Interviewer: The target is an ATP-binding protein from Actinomadura.

Target sequence: MVEMLPLVAEVGSVAVGRRWLRDVLEPEFGEGHPKVDDTLQALSEVLTNAVLYGTGRHVRVTCTVDGDGAEVAVHNDGRAGGMRPQRQNAAPDAEGGRGLDLVAAFSDQWGIKLIPPDEVKVWFRVRFA

Starting binder: GIKFEIDENGTIIITMTREEWENQPEELKRLFKIALANLPDSSLTGFSYVRETLRQIELVIAQ

This is the structural model for those sequences.
């Protein structure tokens, strides 16, 4: 089962993504499952990085449920829906990628897919069993 | 180990587990974080920078 949520690449969308992902995961794995909050926190870190450092005006969050686990991914494809307004012109934080340490702490496996010319997918898997 | 692949379309795929990331030297983690923080929008120059940084990471992993 695959669910997808398109979002505008702005800080306010992080809370929308967290709520959406909870609504996807709880029906599948149970309300109040102890790993749901961890998964939402991992999404927050990945989605915040995509908003702060990505180039597209939109991002997409996907959740693929497979047996006793789920893969959550954030896609920044740059060209969909146009280029981001230039109000975010500051250089990325030199310690950018801070969220990778947190994603690794909450997930069993994670990865990055860099698709030319400018698409980036960051994904992580969580087992709920 | 860390899985590093480049497919026929030039897509770069990096996969690792929690244990693999936790066992990396701090220098390697820093290089990986720098590469991700400098991902370009659509510039060929930006992709060359990221590709070179990932090549350095691959060389360190191969040692």
């Amino acid at each position: 089962m695959v669910e997808m949520l398109p979002l505008v690449a702005e800080v306010g969308s992080v809370a929308v993504g967290r709520r959406w992902l909870r609504d996807v995961l709880e029906p599948e794995f149970g309300e109040g499952h102890p790993k749901v909050d961890d998964t939402l926190q991992a999404l927050s870190e990945v989605l915040t990085n995509a908003v702060l450092y990505g180039t597209g005006r939109h991002v997409r969050v996907t959740c693929t449920v497979d047996g006793d686990g789920a893969e959550v991914a954030v896609h920044n494809d740059g060209r969909a829906g146009g280029m981001r307004p230039q109000r975010q012109n500051a250089a990325p934080d030199a310690e950018g990628g801070r969220g990778l340490d947190l994603v690794a702490a909450f997930s069993d496996q994670w990865g990055i897919k860099l698709i030319p010319p400018d698409e980036v997918k960051v994904w992580f898997r969580v087992r709920f069993a | 180990g860390i899985k590093f692949e480049i497919d026929e379309n030039g897509t770069i795929i990096i996969t690792m587990t929690r244990e693999e990331w936790e066992n990396q030297p701090e220098e390697l983690k820093r290089l990986f974080k720098i590469a991700l923080a400098n991902l370009p929008d659509s510039s060929l120059t930006g992709f060359s920078y990221v590709r070179e940084t990932l090549r350095q990471i691959e060389l360190v992993i191969a040692q």

Every structure and binding effect here comes from computation, not measurement.

Do Ile13Tyr in the binder's second strand and Arg18Lys in its first helix undermine predicted binding?

Designer: No, they keep pace, so the start remains the working design. It has no reliable placement, whereas this variant sets Tyr13 against the target's Lys113 and Lys18 against its Ala105, with a backbone hydrogen bond to Asp108. These contacts bring no clear advantage.

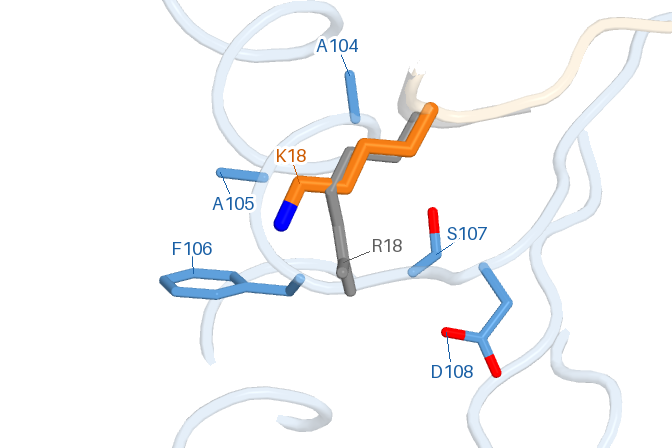
Arg18Lys near Ala105 and Asp108, with the old side chain gray, the new one orange and target residues blue. Only one of the repeated predictions is pictured each time, with dashes for its possible hydrogen bonds; some don't hold up in repeat predictions, and the text doesn't count them.

Interviewer: What do Gly10Trp and Ile14Leu in that strand, plus Asp41Lys in a loop, do to affinity?

Designer: They reduce it, by prediction. Neither version docks convincingly, so contacts cannot say why.

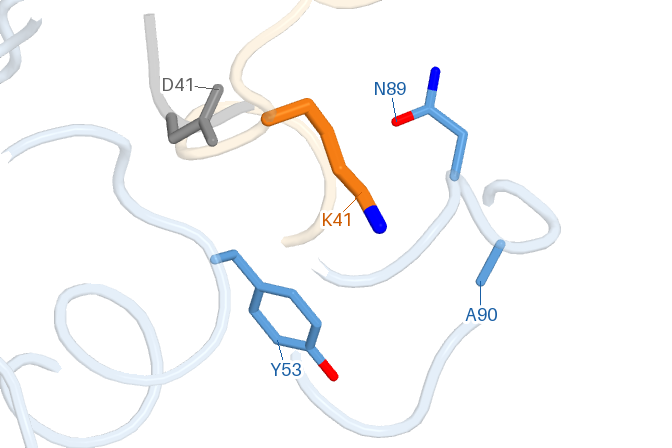
Asp41Lys near the target's Tyr53 and Asn89, with the old binder laid onto the new pose.

Interviewer: Is complex formation favoured by Ala37Lys in the second helix?

Designer: It is predicted to be unaffected. The placement stays uncertain, and the start stands.

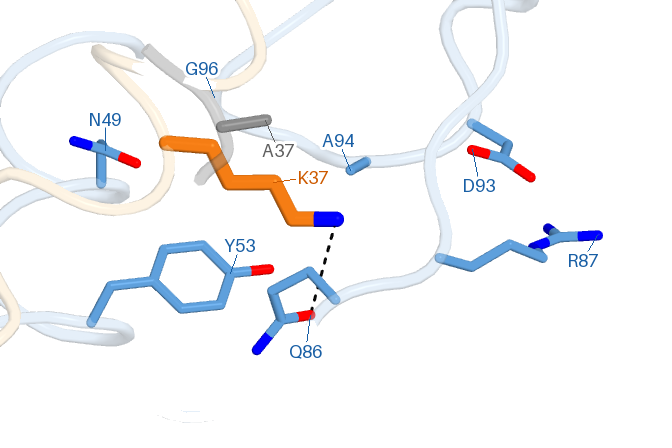
Ala37Lys near the target's Tyr53 and Asp93.

Interviewer: Predict the consequence of Phe47Lys in the third helix.

Designer: Probably no change in engagement. Again there is no dependable pose to interpret.

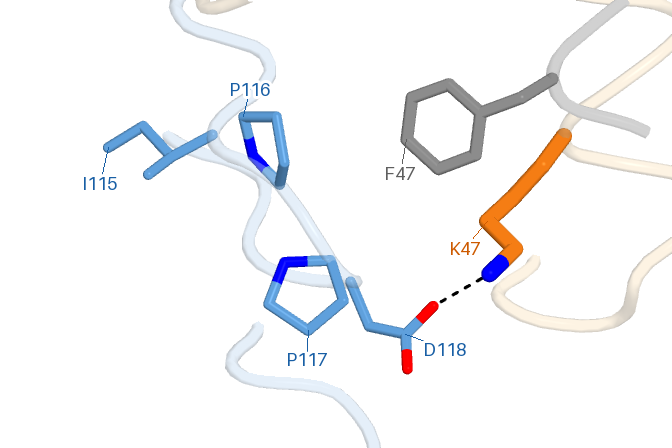
Phe47Lys near the target's Ile115 and Asp118.

Interviewer: Do Ile13Asp and Ile14Val, both in the second strand, undermine the working design?

Designer: No, they improve predicted binding, and both are kept. A definite pose emerges, with Val14 hydrogen bonding backbone to backbone with the target's Ile112, as paired strands do. Asp13 rests against the target's Lys113, whose positive charge may suit it, though neither substitution can be credited alone.

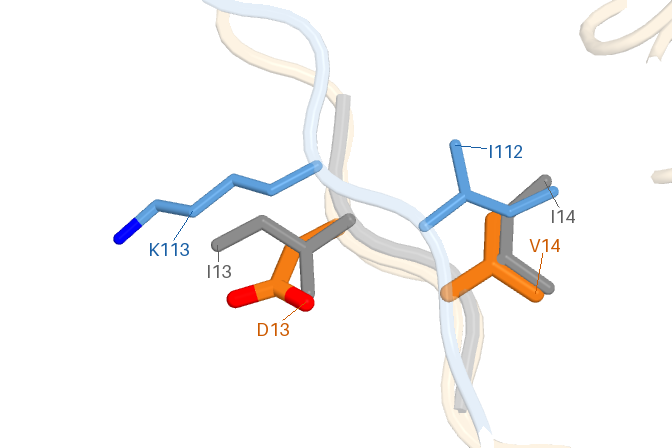
Ile13Asp and Ile14Val beside the target's Ile112 and Lys113.

Interviewer: What do Lys33Arg and Ala37Lys in the second helix do to affinity?

Designer: They raise it in the model, and both carry forward. Arg33 keeps lysine's salt bridge to the target's Asp101 and trades contact with Leu100 for a hydrogen bond to the Gly97 backbone. Ala37 touched the target's Pro92, while the longer lysine reaches Tyr53. Lys37 alone made no difference earlier, so it may need an established pose, or Arg33 may be responsible.

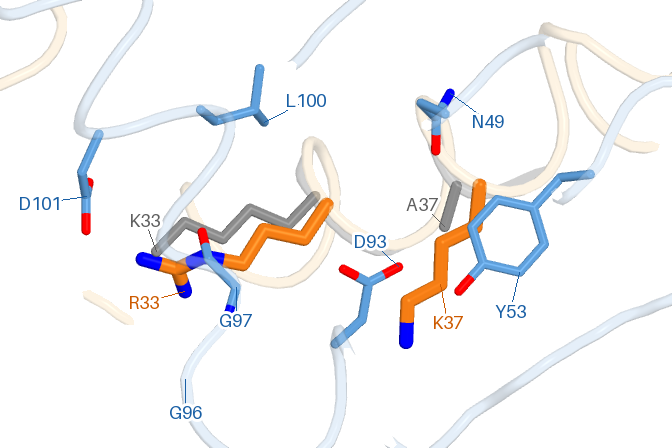
Lys33Arg and Ala37Lys near the target's Tyr53, Gly97 and Asp101.

Interviewer: Is complex formation favoured by Trp21Tyr in the first helix?

Designer: Favoured, the prediction says, so it joins the working design. Both rings lie against the target's Leu100, Ala104 and Trp110 and hydrogen bond to Asp101. The smaller ring may let neighbours settle differently, since the binder's Arg33 gains a salt bridge to the target's Glu95.

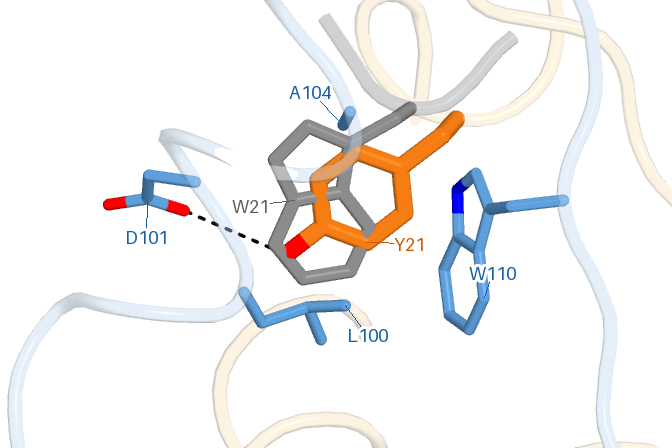
Trp21Tyr among the target's Leu100, Asp101, Ala104 and Trp110.

Interviewer: Predict the consequence of Lys37Thr in the second helix with Leu44Trp in the third.

Designer: Probably weaker engagement. Lys37 touches the target's Tyr53, Ala94 and Gly96 and hydrogen bonds to the Ala91 and Ala94 backbones, but the short threonine retains only Tyr53. Trp44 loses leucine's contact with the target's Arg79 and finds no lasting partner. Either loss could matter.

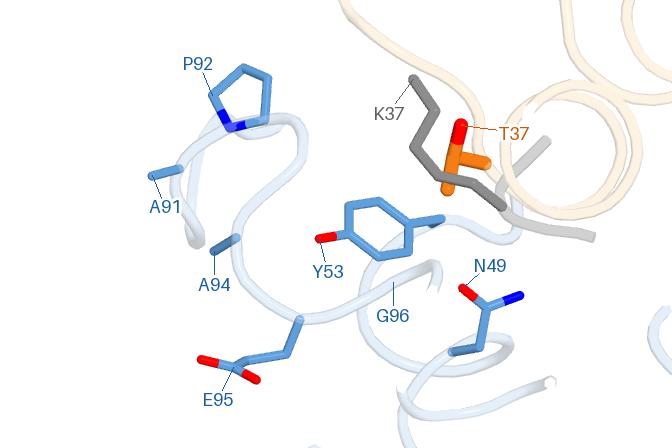
Lys37Thr near the target's Tyr53, Ala91 and Ala94.

Interviewer: Does Tyr49Trp in the third helix undermine the working design?

Designer: Yes, predicted binding falls. Both rings sit on the target's Pro92 and Asp93, but only tyrosine hydrogen bonds to the Asp93 backbone, which suggests its hydroxyl is useful here.

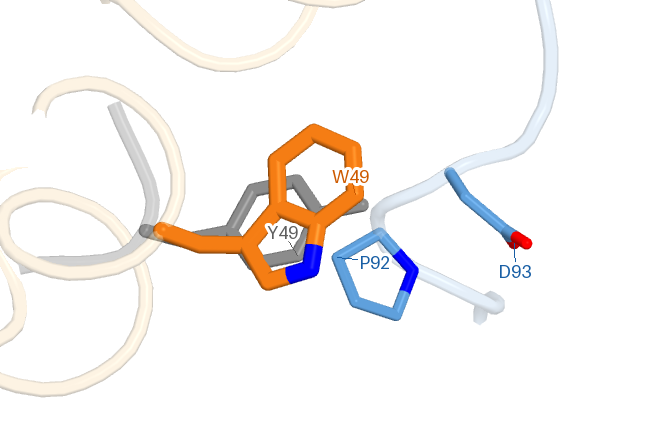
Tyr49Trp beside the target's Pro92 and Asp93.

Interviewer: What do Thr11Val in the second strand and Leu54Phe in the third helix do to affinity?

Designer: They reduce it sharply in the model. Val11 keeps the target's Lys113 and adds Ile115, while Phe54 meets Ile112 and Leu114 just as leucine did. Those contacts don't explain the drop, although the binder's Arg30 and Ile34 lose touch with the target loop at Asp93.

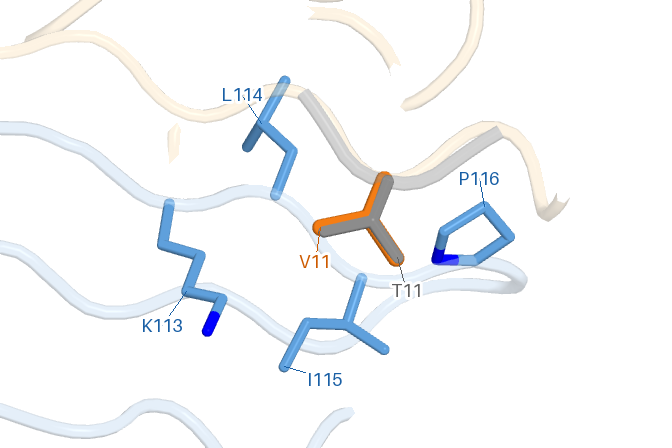
Thr11Val near the target's Lys113 and Ile115.

Interviewer: Is complex formation favoured by Leu36Ala in the second helix?

Designer: It is predicted to be disfavoured. Leucine touches the target's Leu100 and Val122, and its backbone hydrogen bonds to Asn49. Alanine keeps only Leu100, probably leaving a hydrophobic space underfilled.

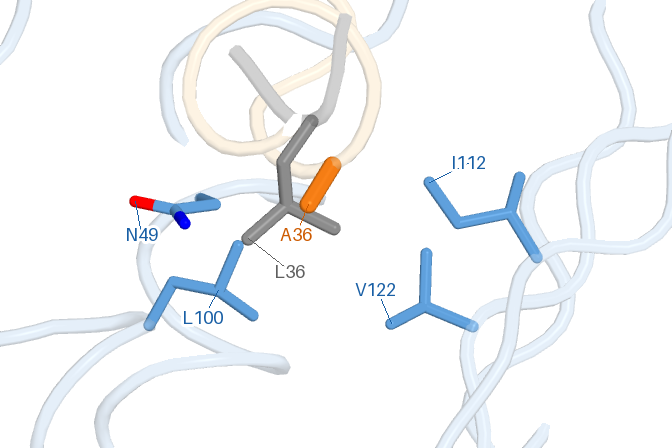
Leu36Ala near the target's Asn49, Leu100 and Val122.

Interviewer: Predict the consequence of Phe32Leu in the same helix.

Designer: Probably much weaker engagement. Phenylalanine lies against the target's Trp110, whereas leucine only grazes Trp110 and Leu100. A broad aromatic face seems to suit that tryptophan better than a branched side chain.

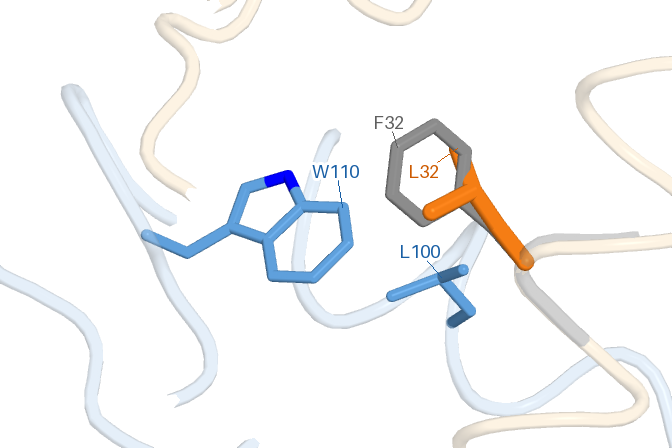
Phe32Leu beside the target's Leu100 and Trp110.

Interviewer: Does Val14Phe in the second strand undermine the working design?

Designer: Yes, severely, according to the prediction. The backbone bond to the target's Ile112 survives and the ring reaches Trp110, but the binder's Asp13 loses Lys113 and its Arg33 loses Leu100. The extra bulk may push the surrounding interface out of place.

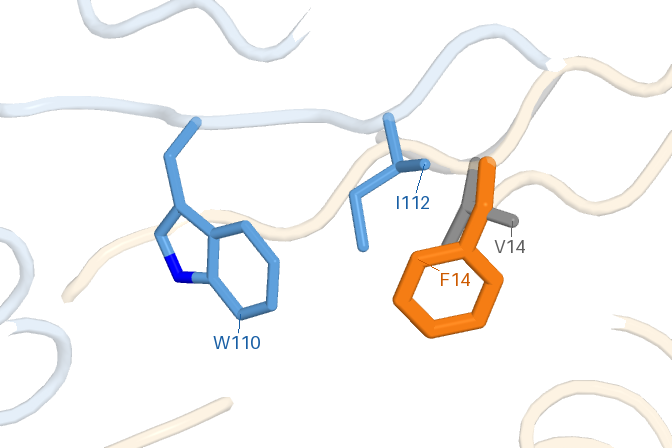
Val14Phe beside the target's Trp110 and Ile112.

Interviewer: What does Lys37Ile in the second helix do to affinity?

Designer: It lowers the computed affinity. Isoleucine touches the target's Gly96 and Gly97 but gives up Tyr53 and both of lysine's hydrogen bonds to the loop. Like the threonine result, this suggests that reach and a polar tip matter here.

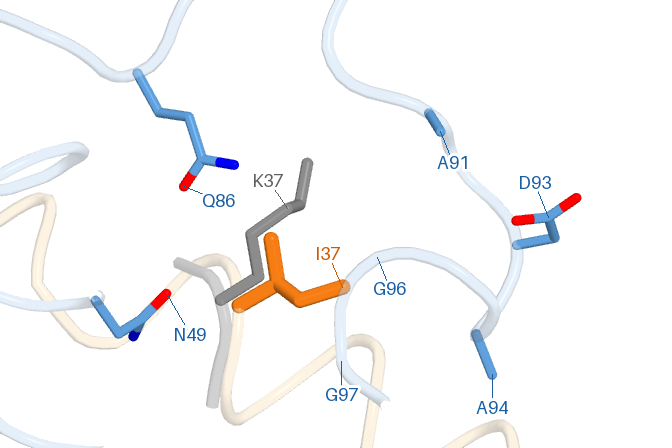
Lys37Ile near the target's Ala91, Ala94, Gly96 and Gly97.

Interviewer: Is complex formation favoured by Ser42Thr, in the loop after that helix?

Designer: Favoured in the model, and it enters the working design. Threonine preserves the backbone's hydrogen bonds to the target's Thr55 and Arg79 and adds a bond to the Asp77 backbone. Its packing shifts from Gly78 and Met83 to Asp118 and Val120. The added methyl may improve the fit without sacrificing the hydroxyl.

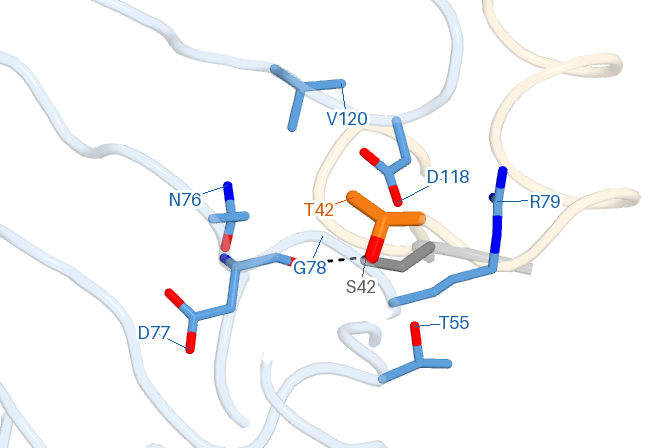
Ser42Thr among the target's Thr55, Asp77, Arg79, Asp118 and Val120.

Interviewer: Predict the consequence of Arg18Leu in the first helix with Pro40Leu in the loop.

Designer: Probably far weaker engagement. Arg18 has a salt bridge to the target's Asp108 and hydrogen bonds to the backbones of Ala105, Ser107 and Asp108. Leucine replaces these with packing against Ala104 and Ala105. Leu40 keeps proline's contacts with the target's Ala50 and Asn76, exchanges Asn49 for Val74, and gains a backbone bond to Thr55. I suspect the lost arginine network, but losing proline's rigidity could also hurt.

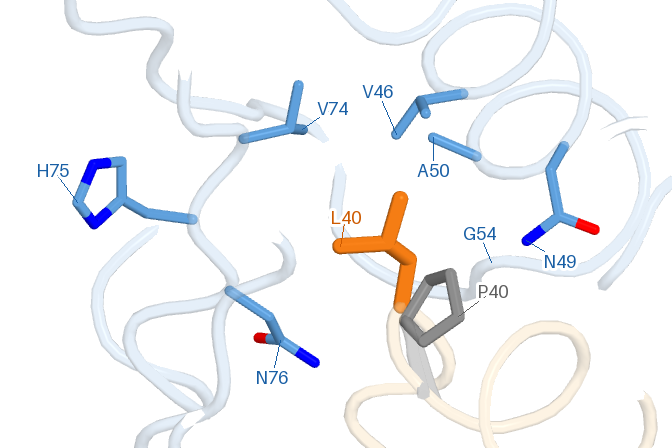
Pro40Leu near the target's Asn49, Ala50, Val74 and Asn76.

Interviewer: Do Thr15Ser in the second strand, with Leu36Phe and Leu39Ala in the second helix, undermine the working design?

Designer: No, they are predicted to build on it, and all three stay. Phe36 retains the target's Leu100 and Val122, drops Ile112, and adds Val46, Gly99 and Val103. Ala39 merely brushes the target's Val120 and Val122, where leucine packed against both, plus Ile112 and Leu114. Ser15 keeps the target's Trp123 but loses Gln109. The ring may fill the space that Ala36 left, with Ala39 making room, though this round isolates none of them.

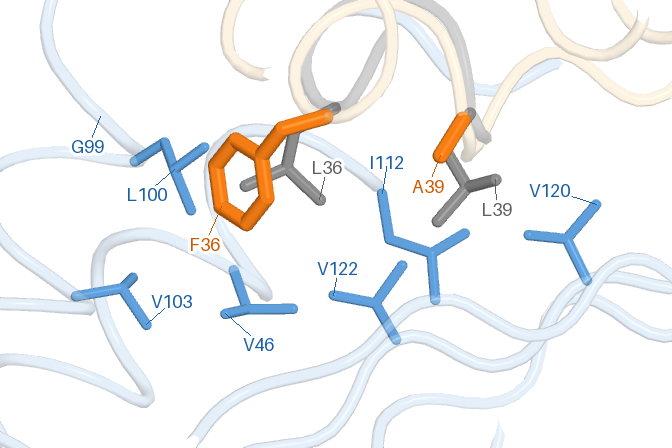
Leu36Phe and Leu39Ala among the target's Val46, Leu100, Val103, Val120 and Val122.

Interviewer: What do Ala35Trp in the second helix and Leu44Lys in the third do to affinity?

Designer: They greatly reduce predicted affinity. Trp35 presses on the target's Ile112, which alanine hardly reached, and Lys44 loses leucine's faint contact with Arg79. The binder's Tyr21 and Phe32 both come away from the target's Trp110, so crowding by the new ring is plausible, though the lysine may share the blame.

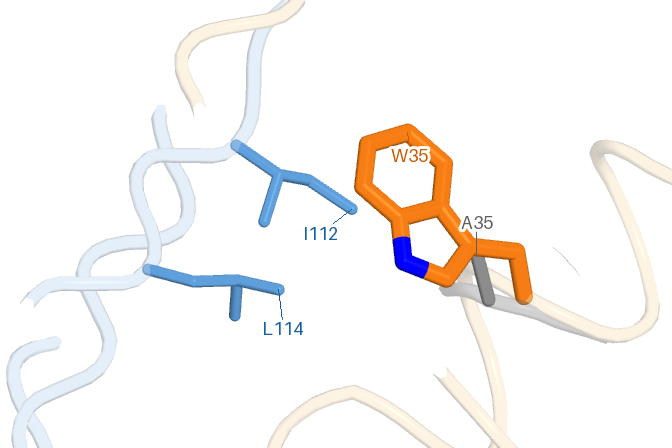
Ala35Trp near the target's Ile112 and Leu114.

Interviewer: Which design comes out best overall?

Designer: The one carrying Ile13Asp, Ile14Val, Thr15Ser, Trp21Tyr, Lys33Arg, Leu36Phe, Ala37Lys, Leu39Ala and Ser42Thr. It is predicted to bind far better than the start, with a confidently modelled interface.

Final binder: GIKFEIDENGTIDVSMTREEYENQPEELKRLFRIAFKNAPDTSLTGFSYVRETLRQIELVIAQ

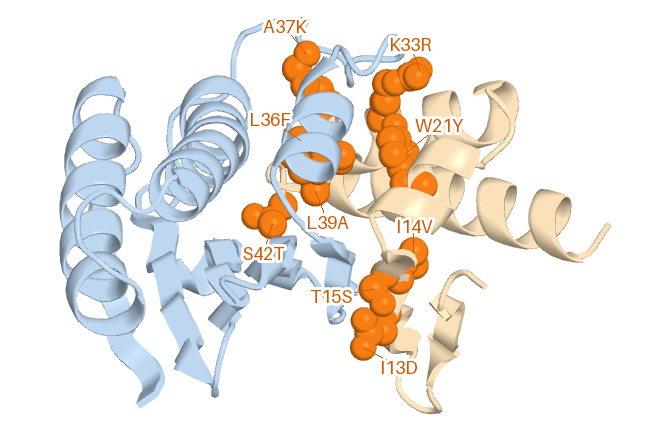
The whole final complex, with the target pale blue, the binder pale orange and side chains that differ from the start as orange spheres.

Interviewer: What does this target want from a binder?

Designer: The predictions favour a strand whose Ile12, Val14 and Met16 pair through their backbones with the target's Leu114, Ile112 and Trp110. Beside it, they favour aromatic binder residues: Tyr21 and Phe32 against the target's Trp110, and Phe36 in the hydrophobic patch around Leu100 and Val122.

Long, positive side chains suit binder positions 18, 33 and 37, which end up in salt bridges with the target's Asp108, Asp101 and Asp93, respectively. The binder's Thr42 supplies hydrogen bonds and compact packing near the target's Thr55 and Val120, and its Tyr49 meets the target's Pro92.

The predictions argue against a bulky ring at binder position 14 and possibly 35, smaller side chains at 32 or 36, and trading hydrogen bonds for hydrophobic contact at 37, 49 and probably 18.